Designing a nanobody against an HD domain-containing protein from Bacillota

Target sequence: MDDSSYSRQQLDDLFLKMIAYYAGDPKRIQHFTKVHSYARIIGVGEEMDAASLFILEAAAYTHDIGIKPAEEKYGSSDGKLQEQEGPIVAQKMLSELGFENYIIDRICYLIGHHHTYDNVEGLDYQVLIEADFLVNLYEDDINRNGIESAYKNIFRTDTGKRIFEEMFFGESEKS

Starting nanobody (VHH) sequence: DVQLQASGGGSVQAGGSLRLSCVASQNVDSFRLIGWYRQVPGSQRERVALILRIVEDYAGSVEGRFTISRDNAKNSIYLQMNNLKPEDSAVYYCRAYDNRSYWGQGTQVTVSS

The two are predicted to dock like this:
């Protein structure tokens, strides 16, 4: 396995490109930055191989890329429109940054399914969902009953569950 | 552009039930967050019930009495309100949110003792 082809520089370049793409929208930029941090640390804790972790980190940065074209074309950022439009924009951006085609294909798959929670295929997909929820539960100020429901129904990985428990349950409610 | 139309409010005696409806101009499955909020004059609008993606969340004061749901075929969001109390009297607003918020116009609920 040639881990050297999965460089931090490519991810940093993508991060900067995504910041430029969402110029003037610090809320969106903060969101995908936090999702990336959680996705990376969960992926490490789950012992994902280098290729899968690289795909996951790139997908975490780009998972909401479809919001802009969806709103521009349809006046709505509804999740099906994002899944339709996001892969198109991501394909172009990732190609221009020199990502390999098979990597781009998987990243675009994750972008095109990130609102679909049944039939989750692959650990990268599951980790992305968990990372997005860790961010959204806080950002949307979800009450205790919603937090407990998310833990039960969404989280599957050991690492994601441990992070969730520390963030939302504290020591008195560890599972 | 997403438009929401709320309905189903009315007057009911304490202990009664009402079902609020909110029809969206688009499929509601796709929104990151959908929900119901309520406001009493002179107070801030407060959250009542939400669905974050597929996760339901309720205010403590309504948990066990209210149920949020949706019907994708009808582009509709519902709030089933059971065992209503006078303190539930408010204008109820539906909301859909992904990148921007879209609000319904509100529907009045009045619970008399």
């Amino acid at each position: 396995m040639d881990d050297s082809s999965y460089s931090r520089q490519q991810l940093d370049d993508l991060f900067l490109k995504m910041i430029a793409y969402y110029a003037g929208d610090p809320k969106r930029i903060q969101h995908f930055t936090k999702v990336h941090s959680y996705a990376r640390i969960i992926g490490v804790g789950e012992e994902m191989d280098a290729a899968s972790l690289f795909i996951l980190e790139a997908a975490a940065y780009t998972h909401d890329i479809g919001i802009k074209p969806a709103e521009e074309k349809y006046g709505s950022s509804d999740g099906k429109l994002q899944e339709q439009e996001g892969p198109i924009v991501a394909q172009k951006m990732l190609s221009e940054l020199g990502f390999e085609n098979y990597i781009i294909d998987r990243i675009c798959y994750l972008i095109g399914h990130h609102h679909t929670y049944d039939n989750v295929e692959g650990l990268d997909y599951q980790v992305l969902i968990e990372a997005d929820f860790l961010v959204n539960l806080y950002e949307d100020d979800i009450n205790r009953n919603g937090i407990e429901s998310a833990y039960k129904n969404i989280f599957r990985t050991d690492t994601g569950k441990r992070i969730f428990e520390e963030m939302f349950f504290g020591e008195s409610e560890k599972s | 552009d997403v438009q929401l139309q709320a309905s189903g409010g009315g007057s009911v005696q304490a202990g009664g039930s009402l079902r609020l409806s909110c029809v969206a101009s688009q499929n509601v499955d796709s929104f990151r967050l959908i929900g119901w909020y309520r406001q009493v004059p002179g107070s801030q609008r407060e959250r009542v019930a939400l669905i974050l993606r597929i996760v339901e969340d309720y205010a403590g004061s309504v948990e066990g009495r209210f149920t949020i749901s949706r019907d994708n075929a009808k582009n509709s969001i519902y709030l089933q309100m059971n065992n209503l109390k006078p303190e539930d009297s408010a204008v109820y607003y539906c909301r859909a949110y992904d990148n921007r918020s879209y609000w319904g116009q509100g529907t009045q609920v009045t619970v008399s003792s």

The site is largely helical. The nanobody's CDR2 meets a hydrophobic patch around target F133, L137, I142 and I154, while CDR1 and CDR3 approach the target loop from G75 to D78. Binder R32 and R47 pair with the acidic target residues D140 and D141. Numbering is sequential along each chain and follows no antibody scheme.

Every structure and binding outcome here is a computational prediction, with no measurement behind it. Each trial modifies the best design so far, called the incumbent, and all substitutions are in the binder.

1. What do Y58K and Y102N do together? Y58 in CDR2 rests against target N145, and its backbone hydrogen-bonds to N143 and N145. Y102 in CDR3 only grazes target G75 and S76. Result: Predicted affinity decreases. The variant has no reliable pose, so the loss cannot be traced to either substitution.

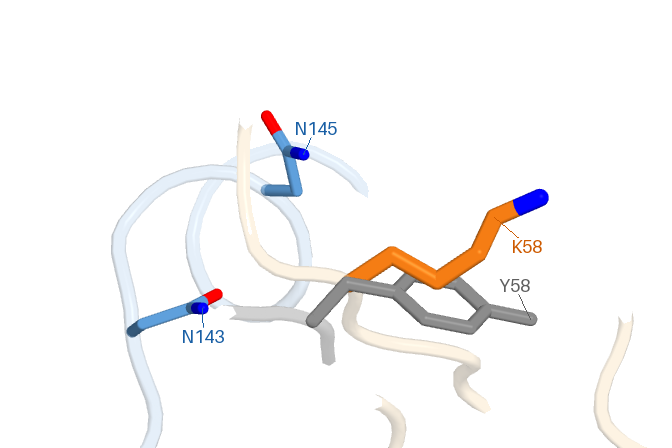
Y58K beside target N143 and N145, with the old side chain gray, the new one orange and target residues blue. Only one of the repeated predictions is pictured each time, with dashes for its possible hydrogen bonds; the text goes by what most predictions agree on, which may be fewer bonds.

2. How does the design respond to S30Y and D57P? S30 in CDR1 lies against target D78 and G79, with a backbone hydrogen bond to G79. D57 in CDR2 touches target I142 and hydrogen-bonds to N143 and G146. Result: The pair is predicted to impair binding, and no dependable pose emerges. Proline cannot supply aspartate's side-chain hydrogen bonds, which may contribute.

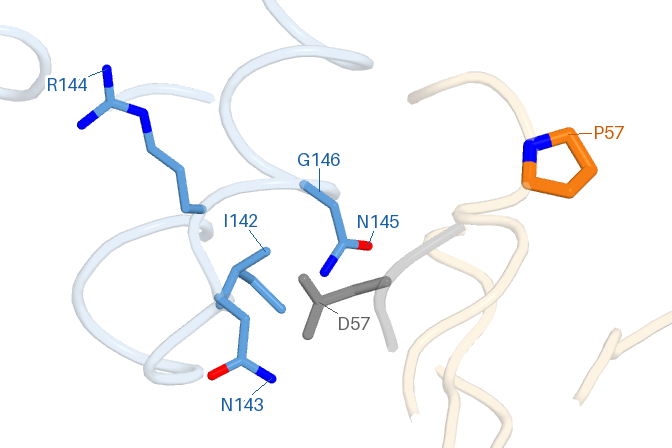
D57P overlaid on the incumbent's pose, near target I142, N143 and G146.

3. What happens with Y58W alone? It puts a larger ring in place of the tyrosine lying against target N145. Result: The variant scores below the incumbent and cannot be placed with confidence. Tryptophan may fit this spot poorly.

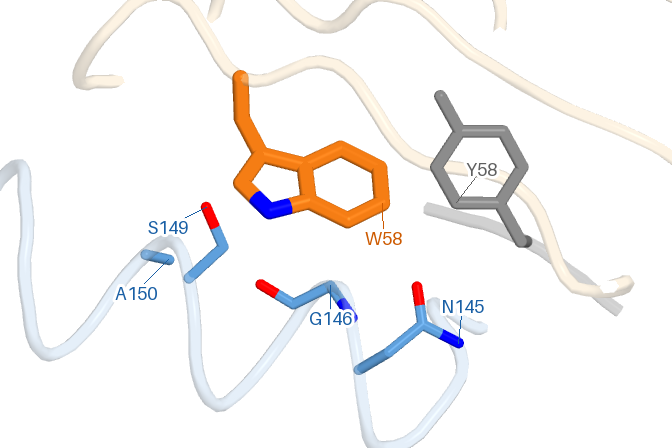
Y58W overlaid on the incumbent's pose, near target N145, G146, S149 and A150.

4. And Y58F? This keeps the ring that meets target N145 and removes only its hydroxyl. Result: The predicted effect is negative, again without a reliable pose. The hydroxyl may matter, although the contacts do not show why: Y58 hydrogen-bonds to the target through its backbone.

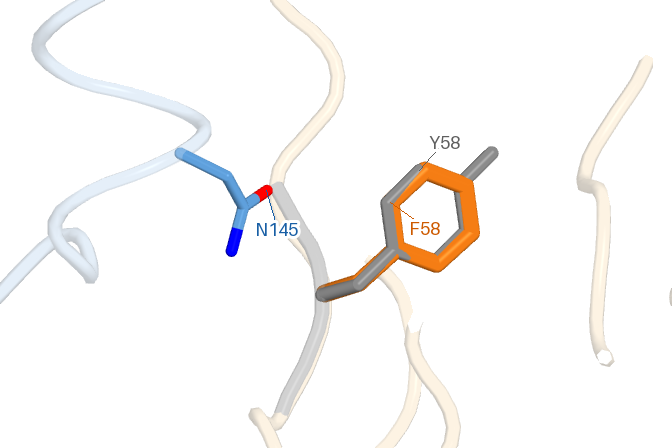
Y58F overlaid on the incumbent's pose, beside target N145.

5. What follows from L52H and D98I? L52 in CDR2 sits among target F133, N136, L137 and I142. D98 in CDR3 touches target S77 and hydrogen-bonds to Q82. Result: These substitutions are predicted to destabilize the complex, leaving its geometry uncertain. A polar ring in a hydrophobic patch could be responsible, as could the loss of a hydrogen-bonding side chain at 98.

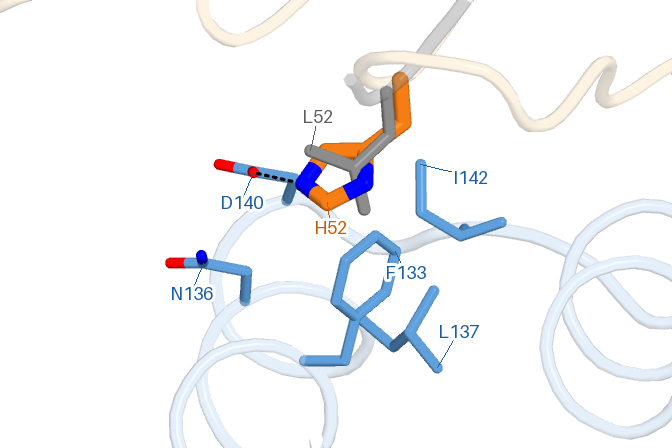
L52H among target F133, N136, L137 and I142.

6. How do L50E and Y97R fare? L50 in CDR2 contacts target I142, and Y97 in CDR3 brushes target D140. Result: Predicted affinity decreases, and the starting design remains the incumbent. No trustworthy pose is available, but placing a carboxylate against isoleucine is a plausible cost.

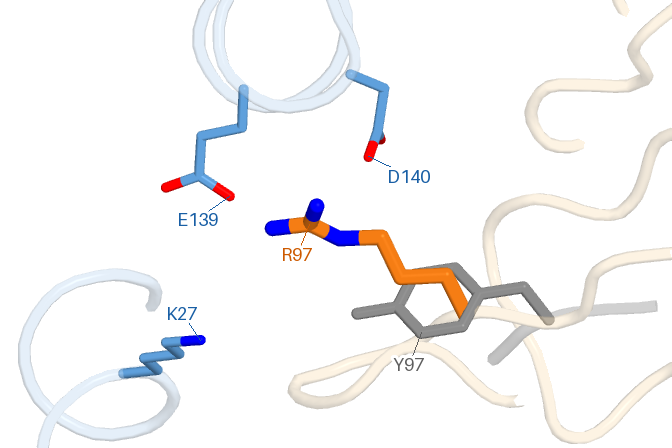
Y97R near target K27, E139 and D140.

7. What about L33I with Y97K? L33 in CDR1 leans on target D140, which Y97 only just reaches. Result: Predicted affinity increases greatly, and both substitutions are carried forward. I33 and K97 meet D140 much as their predecessors do, while binder R32 loses its hydrogen bond to target N136 and binder Y58 its packing against N145. These contacts do not explain the gain. Lysine may complement the acidic surface, but neither substitution is tested alone.

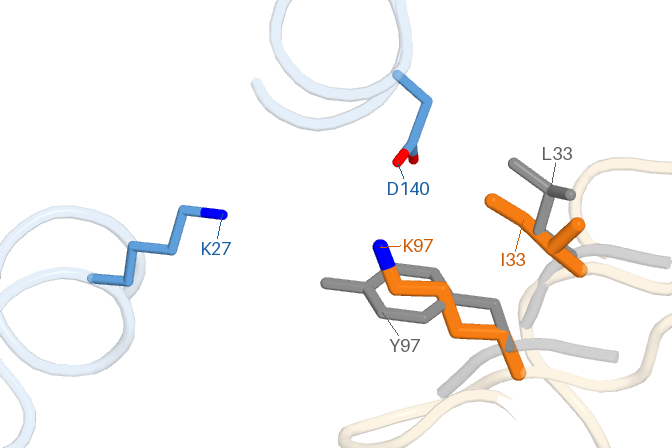
Y97K and L33I with target K27 and D140.

8. What is the effect of F31L and D57S? F31 in CDR1 lies against target D78, and D57 hydrogen-bonds to target N143 and G146. Result: The variant scores far below the incumbent and has no dependable pose. Serine may be too short to reproduce aspartate's bonds, though losing the aromatic ring could also count.

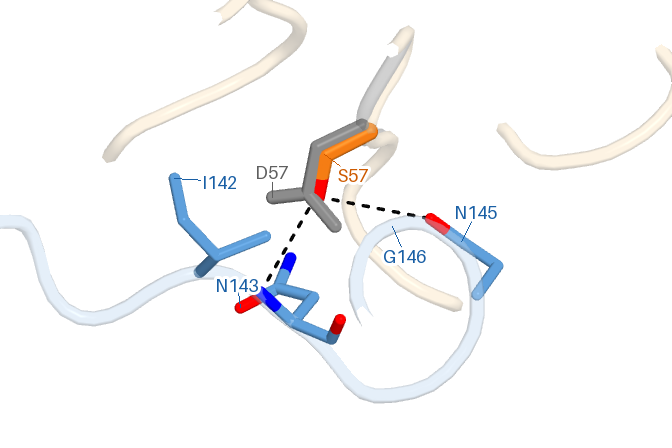
D57S near target I142, N143, N145 and G146.

9. What if two aspartates are lengthened, with D29E and D57E? D29 in CDR1 has no consistent target partner, whereas D57 bonds to target N143 and G146. Result: The predicted effect is negative. E29 also lacks a steady partner, and E57 keeps its bonds to N143 but loses the one to the G146 backbone. This suggests that length matters at 57 even when charge is preserved.

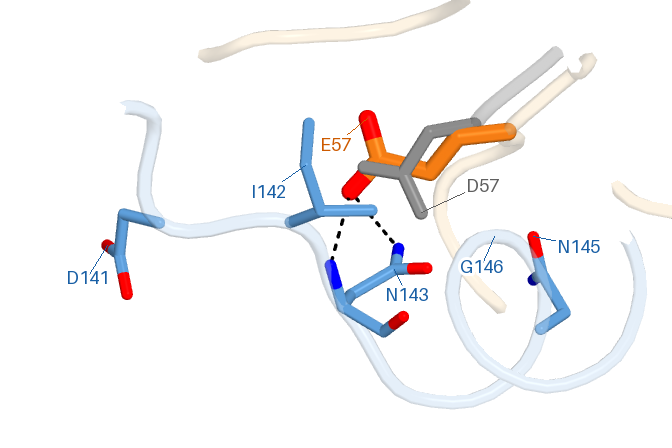
D57E near target I142, N143 and G146.

10. How do S30W and F31K affect the complex? S30 fits against target D78, G79 and K80, hydrogen-bonding to the backbone of the latter two. F31 also contacts D78. Result: They are predicted to destabilize it severely, and no reliable pose emerges. Both trials with a bulky residue at 30 lose, hinting at limited room, but each includes another substitution.

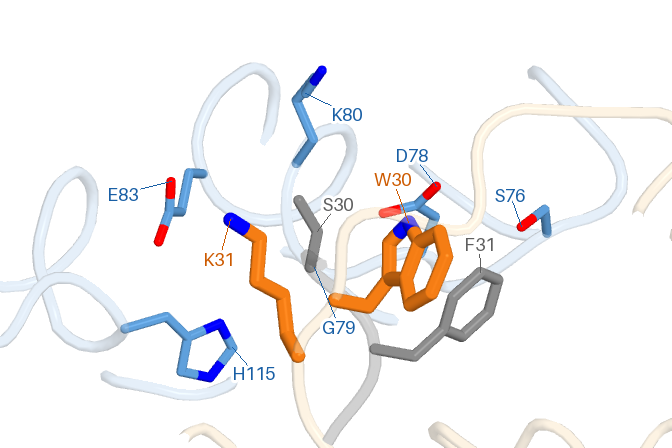
S30W and F31K near target D78, G79 and K80.

11. What comes of I54A and A59L in CDR2? I54 touches target Y117 and I154, while A59 skims target N143. Result: Predicted affinity decreases. A54 still meets Y117 but no longer reaches target I154, and L59 remains peripheral. Lost hydrophobic packing is the likely cause.

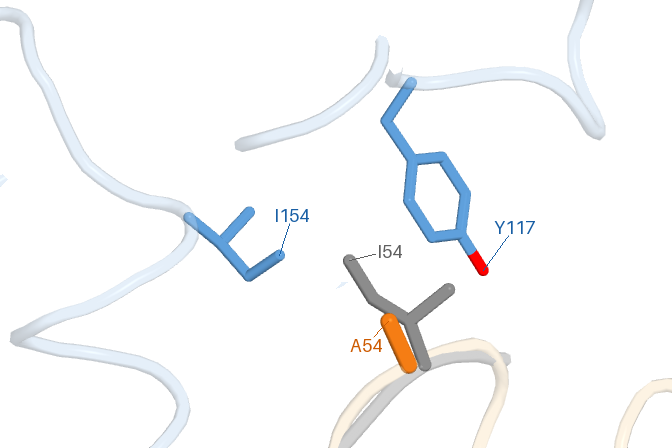
I54A with target Y117 and I154.

12. What does R53Y do? R53 in CDR2 forms a salt bridge with target D132, hydrogen-bonds to H115 and Y117, and lies against Y117 and F133. Result: The substitution is predicted to improve binding and joins the incumbent. Y53 nestles against target H115, Y117 and F133 and hydrogen-bonds to D132 and N136. Its ring probably suits these aromatic neighbors while its hydroxyl keeps D132 engaged. Elsewhere, binder Q26 and D98 gain hydrogen bonds to target D78, while binder S30 and D98 lose theirs to K80 and Q82, respectively.

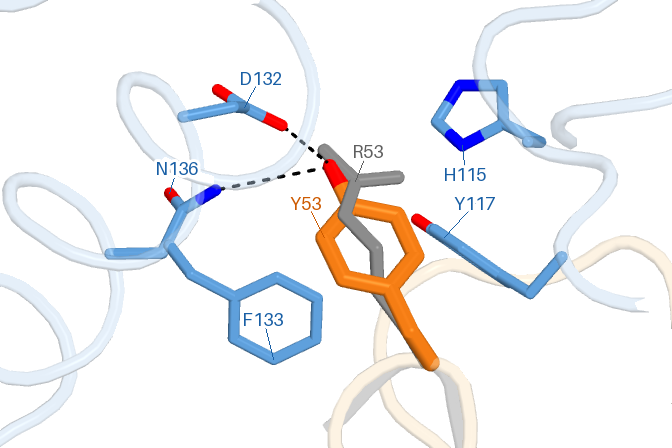
R53Y among target H115, Y117, D132, F133 and N136.

13. How does Q26W fare alongside D57P? Q26 in CDR1 now hydrogen-bonds to target D78, and D57 still bonds to target N143 and G146. Result: The predicted effect is strongly negative, with no reliable placement. Both substitutions remove side chains that bond to the target, so either could contribute.

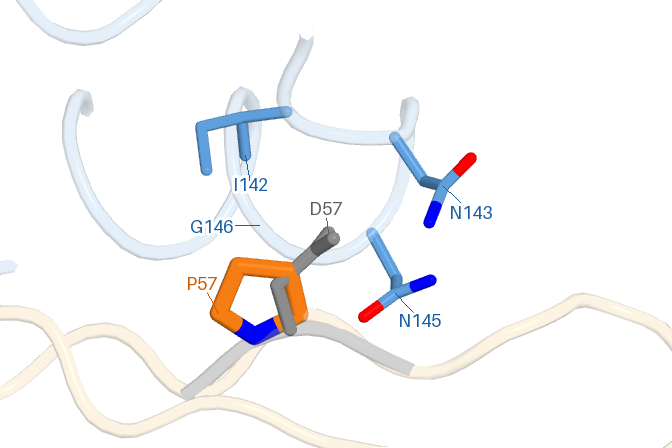
D57P overlaid on the incumbent's pose, beside target I142, N143, N145 and G146.

14. What happens with D29N and D98E? D29 has no steady contact, while D98 touches target S77 and D78 and bonds to the D78 backbone. Result: The variant scores above the incumbent and replaces it. N29 grazes D78, and E98 contacts target I67, S77 and Q82, hydrogen-bonding to Q82. Binder L52 gains contact with target L137, although binder Q26 loses its bond to D78 and binder N99 loses contacts with E71 and S77. Glutamate's reach may outweigh its closeness to the like-charged target D64, but D29N, which removes a charge near D78, could share the credit.

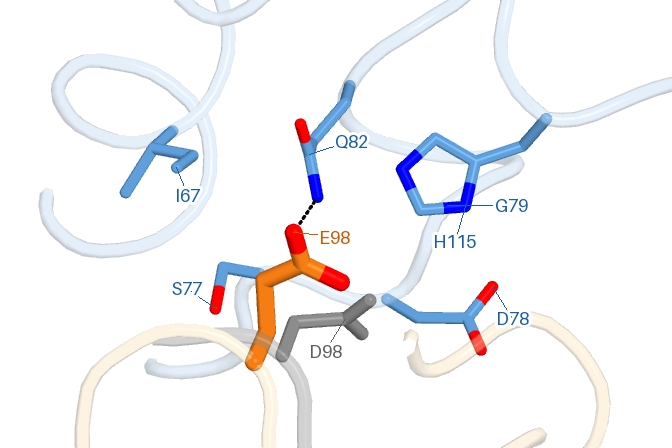
D98E near target I67, S77, D78 and Q82.

15. What do V28M and Y58V bring? V28 in CDR1 lightly touches target D78, and Y58 bonds through its backbone to target N143 and N145. Result: Predicted affinity decreases sharply. M28 has no stable contact, and V58 keeps the backbone bonds. Binder S30 trades packing against target G79 for a hydrogen bond to D78, and binder E63 loses contact with target N145. These shifts hardly explain so large a drop, though it fits the earlier losses on replacing Y58.

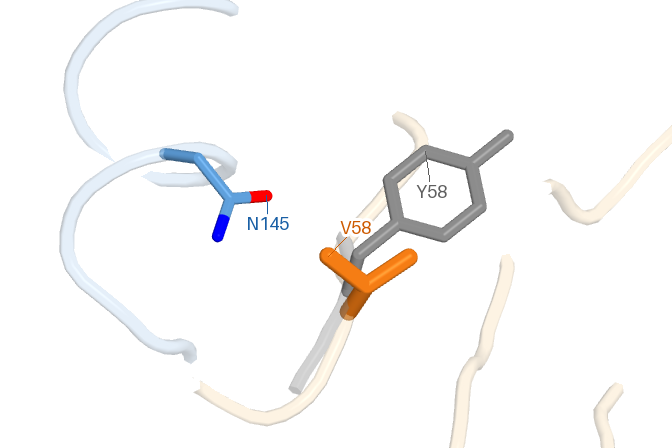
Y58V beside target N145.

16. What if Y53G removes the side chain altogether? Y53 lies against target H115, Y117, D132 and F133 and hydrogen-bonds to D132. Result: This is predicted to impair binding. G53 retains only a faint contact with Y117, supporting the inference that the tyrosine side chain contributes directly.

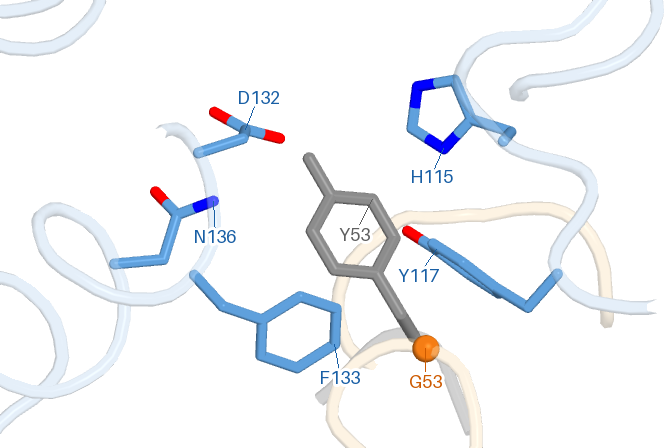
Y53G with target H115, Y117, D132 and F133.

17. How do F31H and A59L compare with the incumbent? F31 contacts target S77 and D78, with a backbone hydrogen bond to D78, and A59 grazes target N143. Result: Predicted affinity is essentially unchanged, and the incumbent stays. H31 keeps its D78 contacts and adds a hydrogen bond there but no longer rests on S77, perhaps an even trade. L59 still only brushes N143.

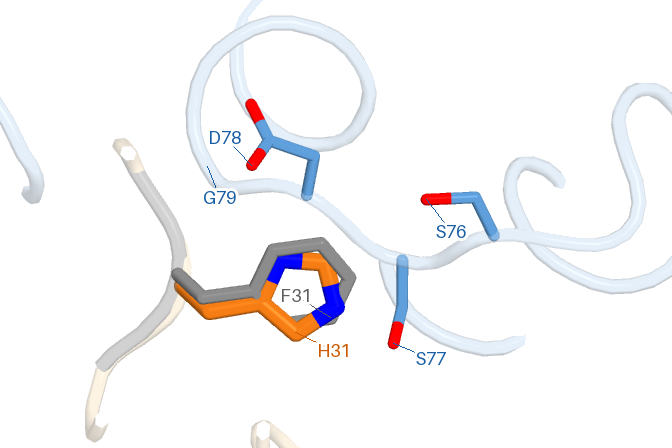
F31H beside target S76, S77, D78 and G79.

18. What is the effect of N27H and N99S? N27 in CDR1 skims target D78 and K80. N99 in CDR3 hydrogen-bonds to target R28 and touches I67. Result: The pair is predicted to stabilize the complex and is kept. H27 rests against D78 and hydrogen-bonds to it, while S99 retains the R28 bond but leaves I67. Closer engagement of D78 is a plausible reason, though neither substitution is isolated.

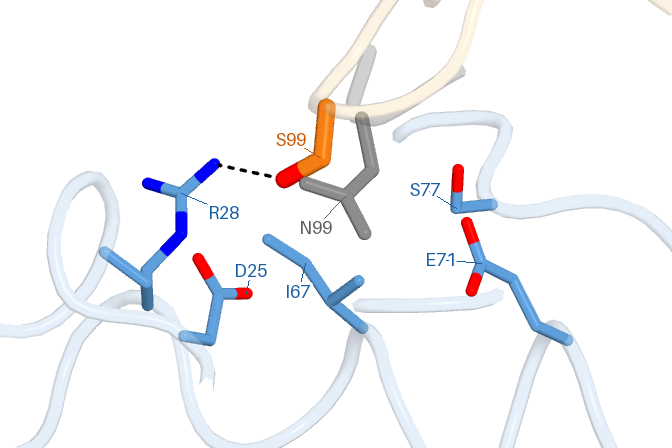
N99S near target R28, I67, E71 and S77.

The best design overall comes from trial 18 and scores far above the start in the predictions. It carries N27H, D29N, L33I, R53Y, Y97K, D98E and N99S.

Final sequence: DVQLQASGGGSVQAGGSLRLSCVASQHVNSFRIIGWYRQVPGSQRERVALILYIVEDYAGSVEGRFTISRDNAKNSIYLQMNNLKPEDSAVYYCRAKESRSYWGQGTQVTVSS

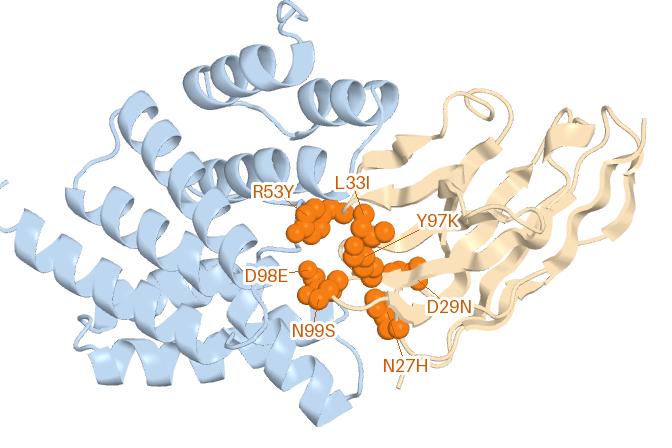
The final complex, with the target pale blue, the binder pale orange and side chains that differ from the start as orange spheres.

What does this target want from a binder? In CDR2, the predictions favor hydrophobic side chains at 50, 52, 54 and 55 to cover the patch around target F133, I142 and I154, although V55 is never varied. They prefer tyrosine at 53, combining aromatic packing with a bond to target D132, along with aspartate at 57 for target N143 and G146, and tyrosine at 58.

Near target D140, which forms a salt bridge with binder R32, the predictions favor I33 and K97 as a pair. Around target D78 they favor binder H27, N29, a small S30 and a ring at 31. In CDR3, E98 reaches target Q82 and forms a salt bridge with R28, to which binder S99 also hydrogen-bonds. Support for these choices comes from paired substitutions.

The predictions argue most directly against replacing Y58 or stripping the side chain from 53. Paired trials also caution against replacing D57, adding bulk at 30, shortening I54, or putting polar side chains at 50 and 52.